# Designing a nanobody against a MarR family regulator

The target is a DNA-binding MarR family transcriptional regulator from Pseudonocardiaceae.

Target sequence: MKPIGYYLKHLDTLINQSFDRALSDTDLTRRHWQLLNEARNGTLPDDPLVPDLVNRGWVAEGTLTPAGEAAFAATQTRVDTVRTALMGDLTVEEYTATVATLAKMAANLEKAHS

Starting nanobody, numbered sequentially along its chain: QVQLVESGGGLVQPGGSLRLSCAASGFTFSKFAMNWVRQPPGKGLEWVSDINAKGNSKTYADSVEGRFTIIRDNDKKMVYLQMTSLKTEDTAVYYCARGFGGGGGYYYLFPFDYEGQGTQVTVSS

Predicted starting complex, target first:
């Protein structure tokens, strides 16, 4: 069993690689996906990729257009392949307990830094 | 504390309908996207549907598109999943999940909490 720092770094690398593979036959990146989510929730930040989303007709006035909604849905289907691969045969309980434990560790360090 | 409580599951025949409910508490519900996910018997977690914070943007997994409708009521802090034309492959425990909230930064693949046992849907003749 390797230490926690190994798994945190390695899993982040693998998740990024999985996004790259899921989006490989598109010209979209993980950052495009993040910005589509932000636009969908009305929280689109000032980002160098926003003009690209506007030029594609996906974003207007900081929110998704109908074409943007379609692009979001298609991208989400691809991202779901990453979710499916990551989960494998993990249960909801195993996933949730992992996230809760990581959140507690982060909260402990945040408290220690205050 | 964030709490999500699912209900409305049951036994139905193929072609039938059910409406699942999710009651949310312990957070500013109207600021978060909400999801339905399911776990079929002996299988991993499968994403089903989501709805943005305002309720005007909805997406669905290909396997349920056209049959399921996600709805939210921000005043009542409720999420619903209206299921129609149910198939045996829809048999699963269904969970609602709080999605990623607003703000920039990194999005997790399953950025959500599970706060209950889920609700069992069984589609069988």
């Amino acid at each position: 069993m390797k230490p926690i720092g190994y798994y945190l770094k390695h899993l982040d690398t693998l998740i990024n690689q999985s996004f790259d593979r899921a989006l490989s036959d598109t010209d979209l990146t993980r950052r495009h996906w993040q910005l589509l989510n932000e636009a969908r929730n009305g929280t689109l930040p000032d980002d160098p990729l926003v003009p690209d989303l506007v030029n594609r007709g996906w974003v207007a006035e900081g929110t998704l257009t109908p074409a943007g909604e379609a692009a979001f849905a298609a991208t989400q289907t691809r991202v779901d392949t990453v979710r499916t691969a990551l989960m494998g045969d993990l249960t909801v309980e195993e996933y949730t307990a992992t996230v809760a434990t990581l959140a507690k560790m982060a909260a402990n360090l945040e408290k220690a830094h205050s | 504390q964030v709490q999500l409580v699912e209900s409305g599951g049951g036994l139905v025949q193929p072609g039938g309908s059910l409406r699942l409910s999710c009651a949310a508490s312990g957070f500013t519900f109207s600021k978060f996207a909400m999801n339905w996910v399911r776990q079929p018997p002996g299988k991993g977690l499968e994403w089903v549907s989501d709805i943005n914070a305002k309720g005007n943007s909805k997406t669905y997994a290909d396997s349920v598109e056209g049959r399921f409708t996600i709805i939210r009521d921000n005043d009542k802090k409720m999420v619903y999943l209206q299921m129609t034309s149910l198939k045996t492959e829809d048999t699963a425990v269904y969970y609602c999940a709080r999605g990623f909230g607003g703000g920039g930064g990194y999005y997790y693949l399953f950025p959500f909490d599970y706060e209950g046992q889920g609700t069992q849907v069984t589609v069988s003749s």

All structures and outcomes here are computed, not measured, with effects on binding predicted by scoring modelled interfaces.

## The binding loops

Candidate 1: what happens when the binder's CDR2 takes the mutations Asp50 to Glu and Thr59 to Gln?

Result: It ranks lower than the starting design, which remains the parent, the design that the next candidate is built on. Both side chains grow longer, but neither design is placed reliably on the target, so contacts cannot explain the difference.

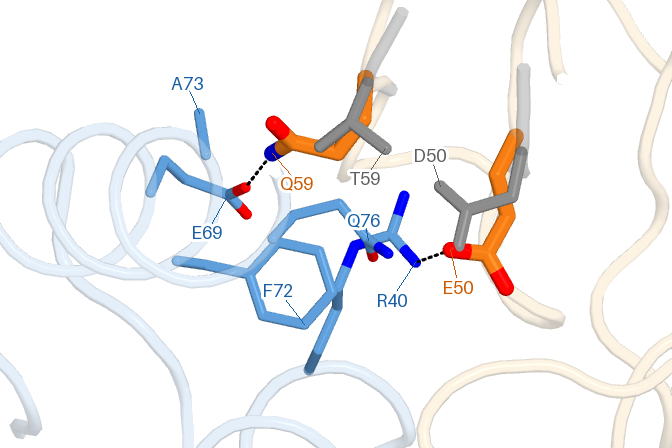
Thr59 to Gln and Asp50 to Glu near target Arg40, Phe72 and Gln76, with old side chains in gray, new ones in orange and target residues in blue. Here and below, any dashes link polar atoms that lie close in one sampled model; the description keeps to bonds found in a majority of the models.

Candidate 2: how does the binder fare with Ala33 to Glu in CDR1, Ala53 to Leu in CDR2 and Tyr107 to Asp in the long third loop?

Result: It is a better predicted binder and becomes the parent. A definite pose appears, with Glu33 and the backbone of Leu53 hydrogen bonding to target Asn41. Asp107 forms a salt bridge with target Arg30 and a hydrogen bond to target Gln34. Acidic groups plausibly suit this patch of arginine and amide side chains, though no single mutation can take the credit.

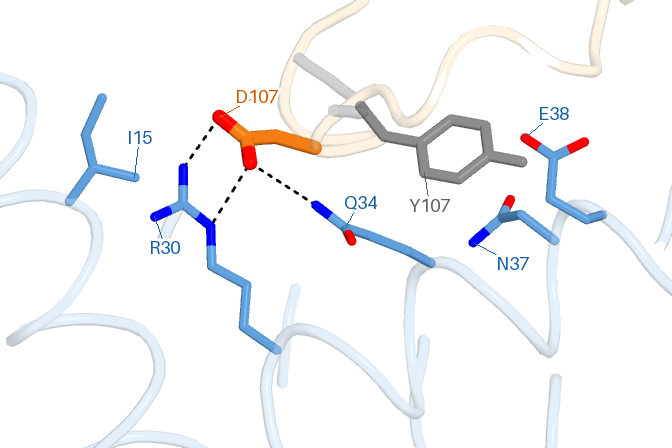
Tyr107 to Asp, with target Arg30, Gln34, Asn37 and Glu38.

## The long third loop

Candidate 3: what comes of replacing aromatic rings in this loop, through Tyr106 to Gly, Phe110 to Gly and Phe112 to Val?

Result: The candidate ranks higher, and all three mutations are kept. Phe110 lay against target Arg83, Met87 and Tyr95, and Phe112 against that same tyrosine. Their replacements only graze the target, as position 106 does before and after. However, binder Pro111 now meets target Met87 and binder Asp107 reaches target Phe19, suggesting that a less bulky loop settles more easily.

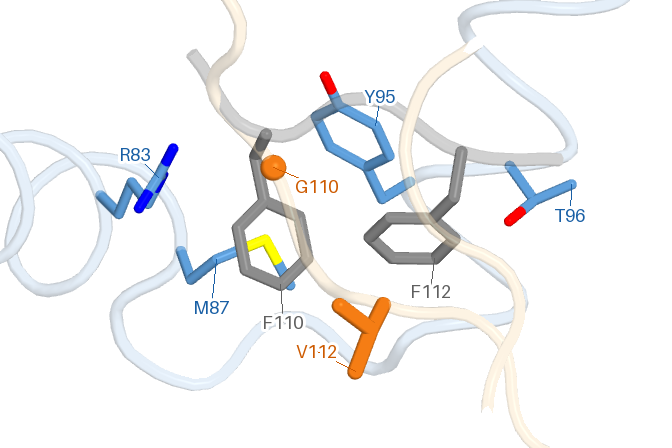
Phe110 to Gly and Phe112 to Val, with target Arg83, Met87 and Tyr95.

Candidate 4: does Gly102 to Val, in the loop's run of glycines, make a difference?

Result: It is superior by the score and is carried forward. Valine rests against target Asn41, which glycine only brushed. The backbone of binder Tyr108 gains a hydrogen bond to target Trp33, although backbone bonds to target Glu38 disappear. A small branched side chain may both add packing and steady a flexible stretch.

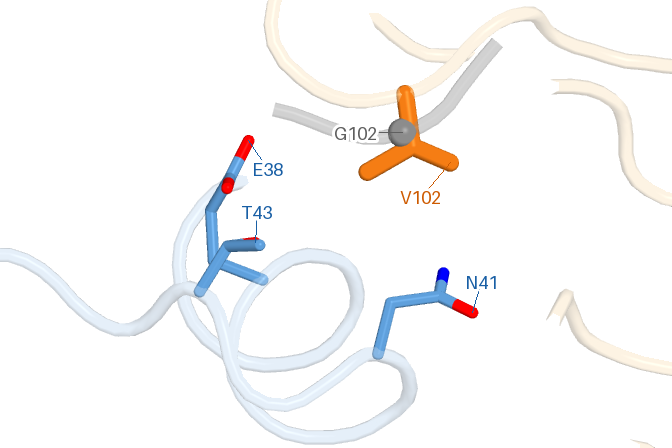
Gly102 to Val beside target Glu38, Asn41 and Thr43.

## CDR2 and target Arg40

Candidate 5: what follows from Asp50 to Thr in CDR2, with Gly110 to Lys and Asp113 to Gly in the long loop?

Result: It is predicted to bind far worse, and the parent stays. No reliable pose remains. In the parent, Asp50 forms a salt bridge with target Arg40, which threonine cannot do. Lysine would also bring positive charge close to target Arg83, the backbone partner of Gly110. Either could contribute.

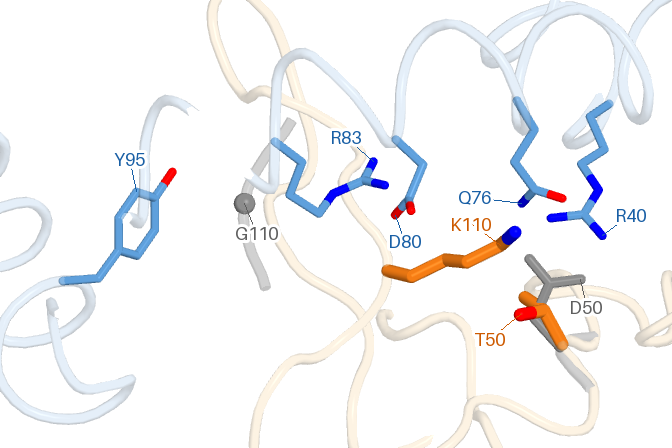
Gly110 to Lys and Asp50 to Thr laid onto the parent's pose, with target Arg40, Gln76 and Arg83.

Candidate 6: how does CDR2 respond to Ile51 to Arg, Leu53 to Gln and Ser57 to Gly?

Result: The design ranks far lower and is dropped. It cannot be placed with confidence, so any explanation is tentative. Ser57 hydrogen bonds to target Arg40 and Glu69 in the parent, and glycine lacks its hydroxyl. The new arginine might also be repelled by target Arg40.

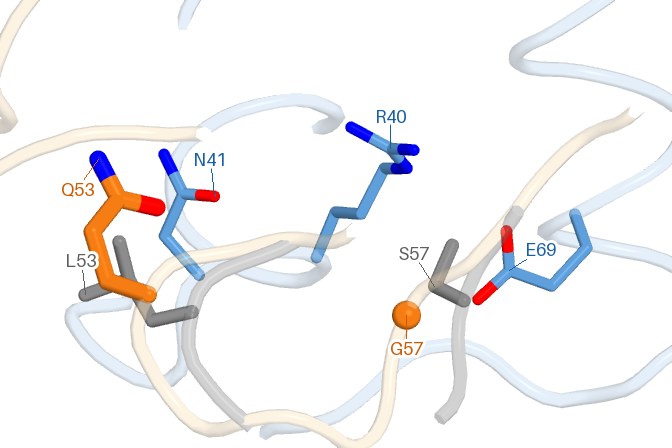
Ser57 to Gly and Leu53 to Gln near target Arg40, Asn41 and Glu69.

## Around target Asn41 and Arg83

Candidate 7: what is the effect of Val102 to Ala and Val112 to Phe in the long loop?

Result: This is a poorer predicted binder than the parent. Alanine gives up valine's packing against target Asn41, and phenylalanine finds no lasting partner. The binder's backbone from Tyr108 to Gly110 also loses its hydrogen bonds to target Arg83, so the effects seem to spread along the loop.

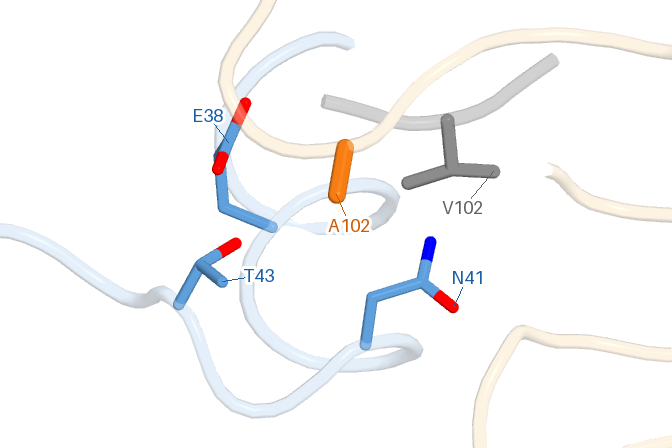
Val102 to Ala, with target Glu38, Asn41 and Thr43.

Candidate 8: what if Gly110 to Phe, alone, restores the starting residue?

Result: It is far inferior by the score, so glycine stays. The ring does contact target Arg83, Leu86, Met87 and Tyr95, but the backbone bond from this position to Arg83 goes. Binder Leu109 also leaves target Leu86, and binder Pro111 leaves target Met87. The large side chain appears to gain its contacts at its neighbours' expense.

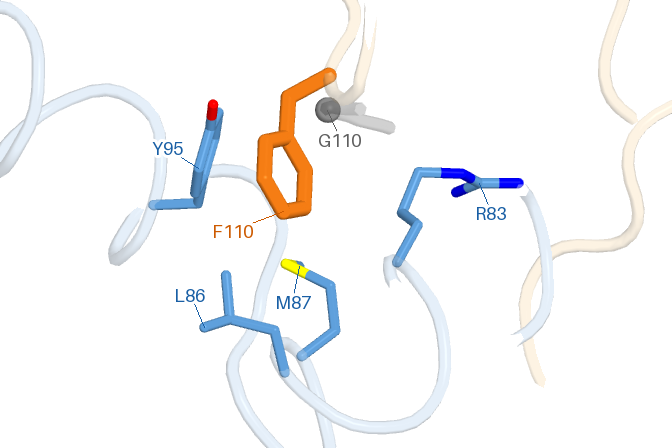
Gly110 to Phe among target Arg83, Leu86, Met87 and Tyr95.

Candidate 9: where do Glu33 to Asp in CDR1 and the loop mutations Tyr108 to Val and Gly110 to Arg leave the binder?

Result: It ranks far below the parent. No dependable pose is found, but the parent's contacts offer clues. Glu33 reaches target Arg40 and Asn41, which a shorter acid may not manage. Tyr108 spreads across target Trp33, Gln34, Asn37 and Glu38, probably too wide a surface for valine, and arginine at 110 may crowd or repel target Arg83.

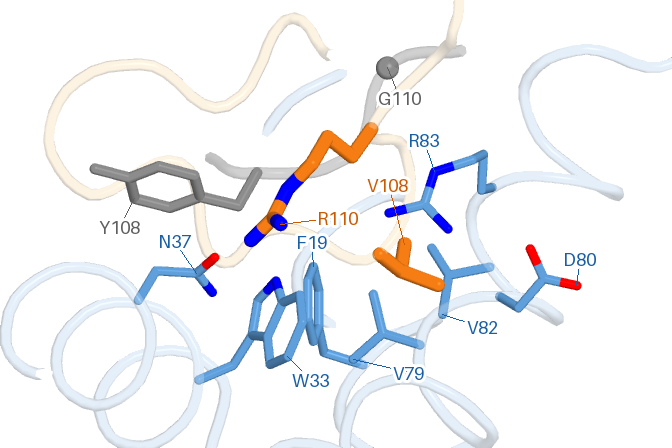
Tyr108 to Val and Gly110 to Arg laid onto the parent's pose, with target Trp33, Asn37 and Arg83.

Candidate 10: what happens with the adjacent mutations Tyr108 to Val, Leu109 to Met and Gly110 to Gln?

Result: Predicted binding is far worse, and the parent is retained. The pose shifts, taking Val108 to target Val82, Arg83 and Leu86, where Leu109 used to sit. Met109 moves on to target Met87, Val92 and Tyr95, while Gln110 makes little contact. The tyrosine may have helped to hold the loop in register.

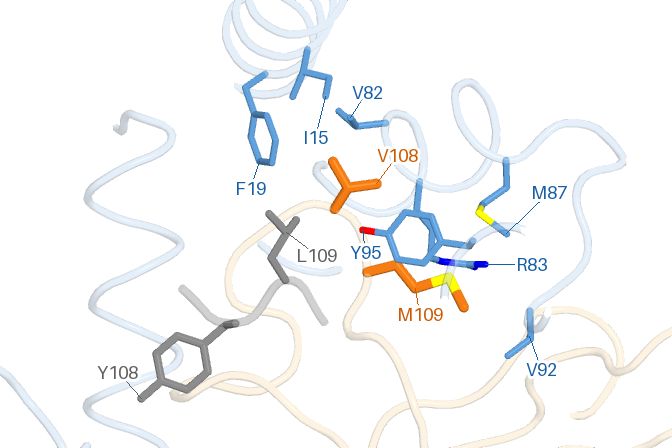
Tyr108 to Val and Leu109 to Met near target Val82, Arg83, Met87 and Tyr95, with the parent laid onto the new pose.

Candidate 11: how do Leu53 to Ser in CDR2 and Val102 to Glu and Val112 to Tyr in the long loop work together?

Result: They make a far poorer predicted binder and are not adopted. Ser53 keeps the backbone bond to target Asn41 and adds a side-chain bond, but neither Glu102 nor Tyr112 holds a contact. Valine's packing against that asparagine is lost, as is the bond from binder Gly110 to target Arg83. These losses apparently outweigh the gains.

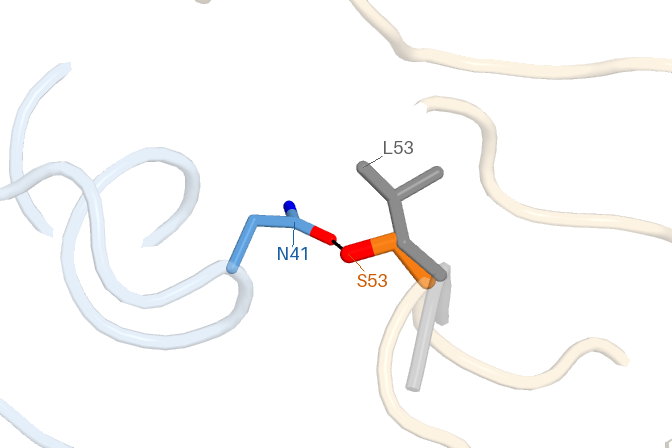
Leu53 to Ser beside target Asn41.

Candidate 12: what about Asn52 to Glu in CDR2, with Gly106 to His in the long loop?

Result: The pair ranks far lower and is discarded. With no trustworthy pose, the cause is uncertain. In the parent, Asn52 hydrogen bonds to the backbone of target Arg40, and if its amide is the donor, glutamate cannot stand in. Gly106 only skims target Gln34, though histidine there might disturb the loop's shape.

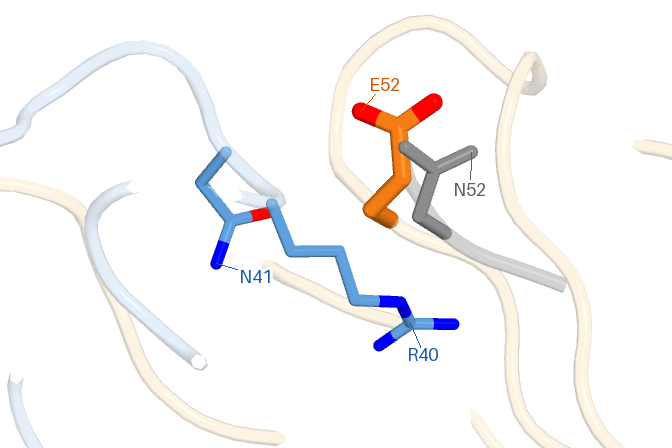
Asn52 to Glu, with target Arg40 and Asn41.

## The hydrophobic patch and its rim

Candidate 13: how does the long loop take Leu109 to Trp and Gly110 to Trp?

Result: It is inferior to the parent by the score. Leu109 sat among target Ile15, Phe19, Val82, Arg83 and Leu86, and of these Trp109 keeps only Phe19. Trp110 takes over part of the patch as the pose shifts, and binder Asp107 and Tyr108 lose their backbone bonds to target Trp33. The paired rings seem too large for the parent's arrangement.

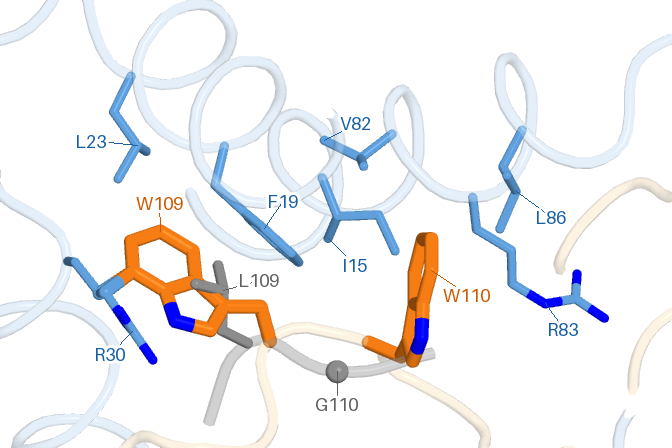
Leu109 to Trp and Gly110 to Trp near target Phe19, Val82, Arg83 and Leu86, with the parent laid onto the new pose.

Candidate 14: what do the hydrophobic exchanges Leu53 to Phe, Phe100 to Val and Leu109 to Ile do?

Result: The design is predicted to bind worse, leaving the parent in place. Phe53 keeps leucine's contacts with target Asn41, while Val100 loses a faint touch on target Arg83. Ile109 retains the nonpolar contacts but no longer packs against or bonds to that arginine. Side-chain shape may therefore matter as well as hydrophobicity.

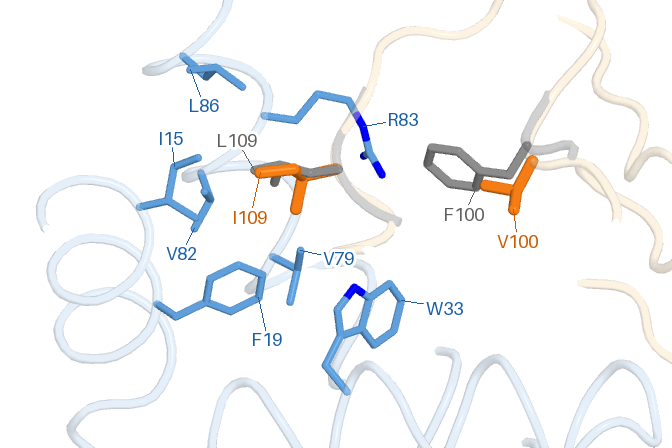
Leu109 to Ile and Phe100 to Val, with target Ile15, Phe19, Val82, Arg83 and Leu86.

Candidate 15: does Asp113 to Glu, near the end of the long loop, matter?

Result: It ranks about level with the parent and is not taken up. Aspartate only brushes target Val92, and glutamate has no consistent contact. This fits a peripheral position where the acid's length counts for little.

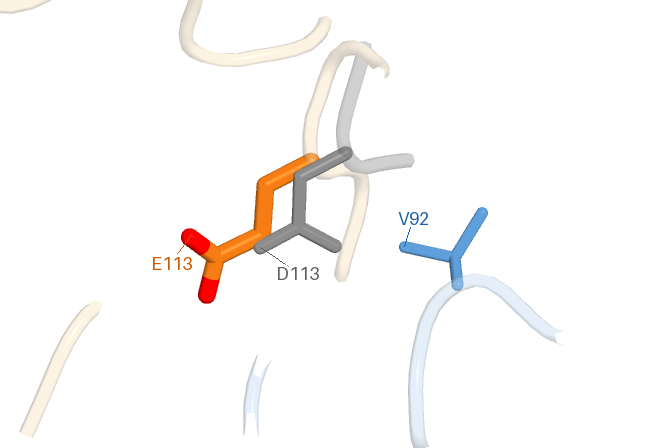
Asp113 to Glu near target Val92.

Candidate 16: what if Asp113 to Glu comes with Val102 to Ala and Gly110 to Leu?

Result: The combination is far inferior by the score and is set aside. Ala102 loses the packing against target Asn41. Leu110 contacts target Arg83, Met87 and Tyr95, while binder Leu109 and Pro111 come away from target Leu86 and Met87 respectively. This echoes candidate 8 and again suggests that bulk at 110 displaces its neighbours.

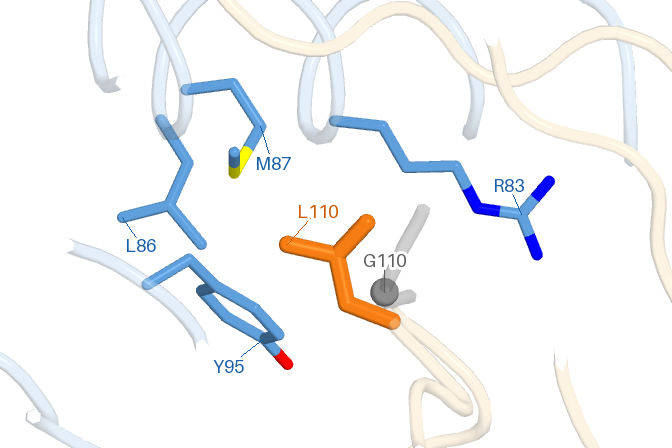
Gly110 to Leu among target Arg83, Leu86, Met87 and Tyr95.

Candidate 17: how does the end of the loop fare with Val112 to Tyr and Asp113 to Leu?

Result: It is predicted to bind better and becomes the parent. Where valine hardly reached the target, Tyr112 lies against target Arg83 and hydrogen bonds to both it and target Asp80. Leu113 lightly touches target Val92, which binder Tyr114 now packs against, though binder Tyr108 loses some contacts. Tyr112 found no partner in candidate 11, so its value probably depends on the accompanying mutations.

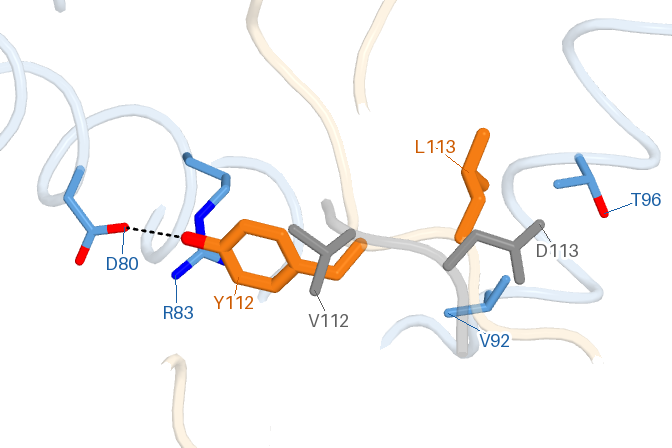
Val112 to Tyr and Asp113 to Leu, with target Asp80, Arg83, Val92 and Thr96.

## CDR2 together with the long loop

Candidate 18: what results from Asn52 to Glu in CDR2, with Leu109 to Val and Pro111 to Trp in the long loop?

Result: It ranks far lower than its parent. Glu52 still touches target Arg40 but loses the bond to its backbone, and binder Glu33 loses its salt bridge to that arginine. Val109 stays on the hydrophobic patch, while Trp111 trades proline's packing against target Met87 and Tyr95 for contact with target Arg83 and a backbone bond to that tyrosine. The weakened polar network is one plausible cause.

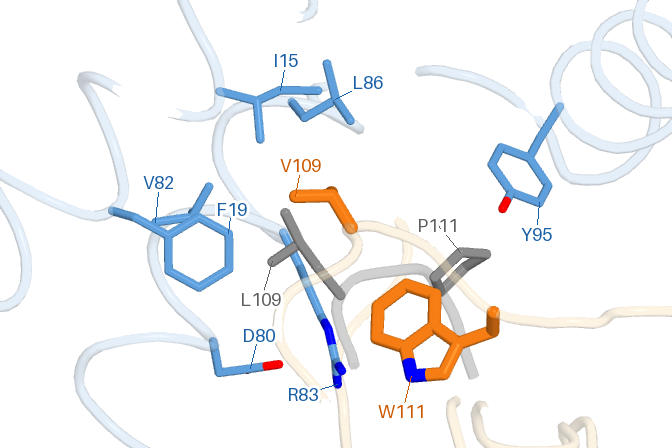
Leu109 to Val and Pro111 to Trp, with target Phe19, Arg83, Leu86 and Tyr95.

Candidate 19: what is the effect of Asn52 to Leu and Asn56 to Ser in CDR2, with Leu113 to Asp in the long loop?

Result: This is a far poorer predicted binder, and the parent stands. Leu52 lies against target Arg40 and Asn41, but its side chain cannot hydrogen bond. Binder Glu33 and Leu53 also lose their bonds to target Asn41. Ser56 has no lasting contact, and Asp113 meets target Val92. Added packing seems a poor substitute for the lost polar contacts.

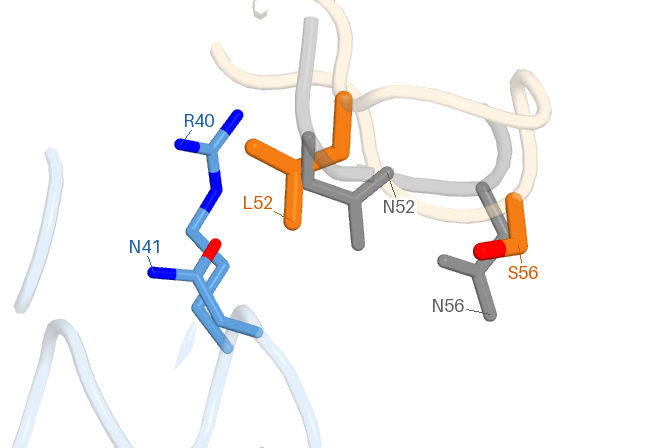
Asn52 to Leu and Asn56 to Ser beside target Arg40 and Asn41.

## The whole interface

Candidate 17 is the best design overall. It ranks far higher than the start, and its interface is predicted with moderate confidence.

Final sequence: QVQLVESGGGLVQPGGSLRLSCAASGFTFSKFEMNWVRQPPGKGLEWVSDINLKGNSKTYADSVEGRFTIIRDNDKKMVYLQMTSLKTEDTAVYYCARGFGVGGGGDYLGPYLYEGQGTQVTVSS

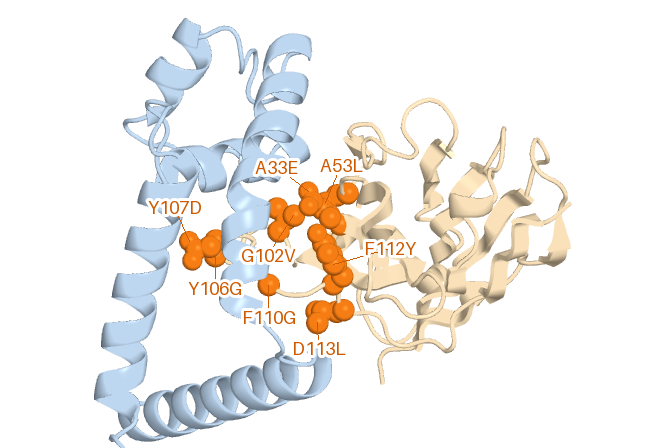
The final complex, with the target in pale blue, the binder in pale orange and side chains that differ from the start as orange spheres.

Around target Arg40 and Asn41, the predictions favor a polar network. The binder supplies acids at 33 and 50 for salt bridges, and Asn52, Ser57 and the backbone of Leu53 for hydrogen bonds. Beside them, a small branched residue at 102 packs against target Asn41, and binder Thr59 meets target Phe72 and Gln76.

In the long loop, they favor an acid at 107 facing target Arg30, tyrosine at 108 across target Trp33 and Asn37, leucine at 109 against target Val82 and Leu86, and proline at 111 against target Met87 and Tyr95. Tyrosine at 112, accompanied by leucine at 113, engages target Asp80 and Arg83.

Most of these preferences are inferred from grouped mutations, with the most direct support for Val102 and Gly110. The predictions favor keeping glycine at 110, since every candidate that replaces it ranks lower. They also argue against removing the hydrogen-bonding groups around target Arg40, shrinking binder Tyr108, or adding bulk that costs neighbouring residues their contacts.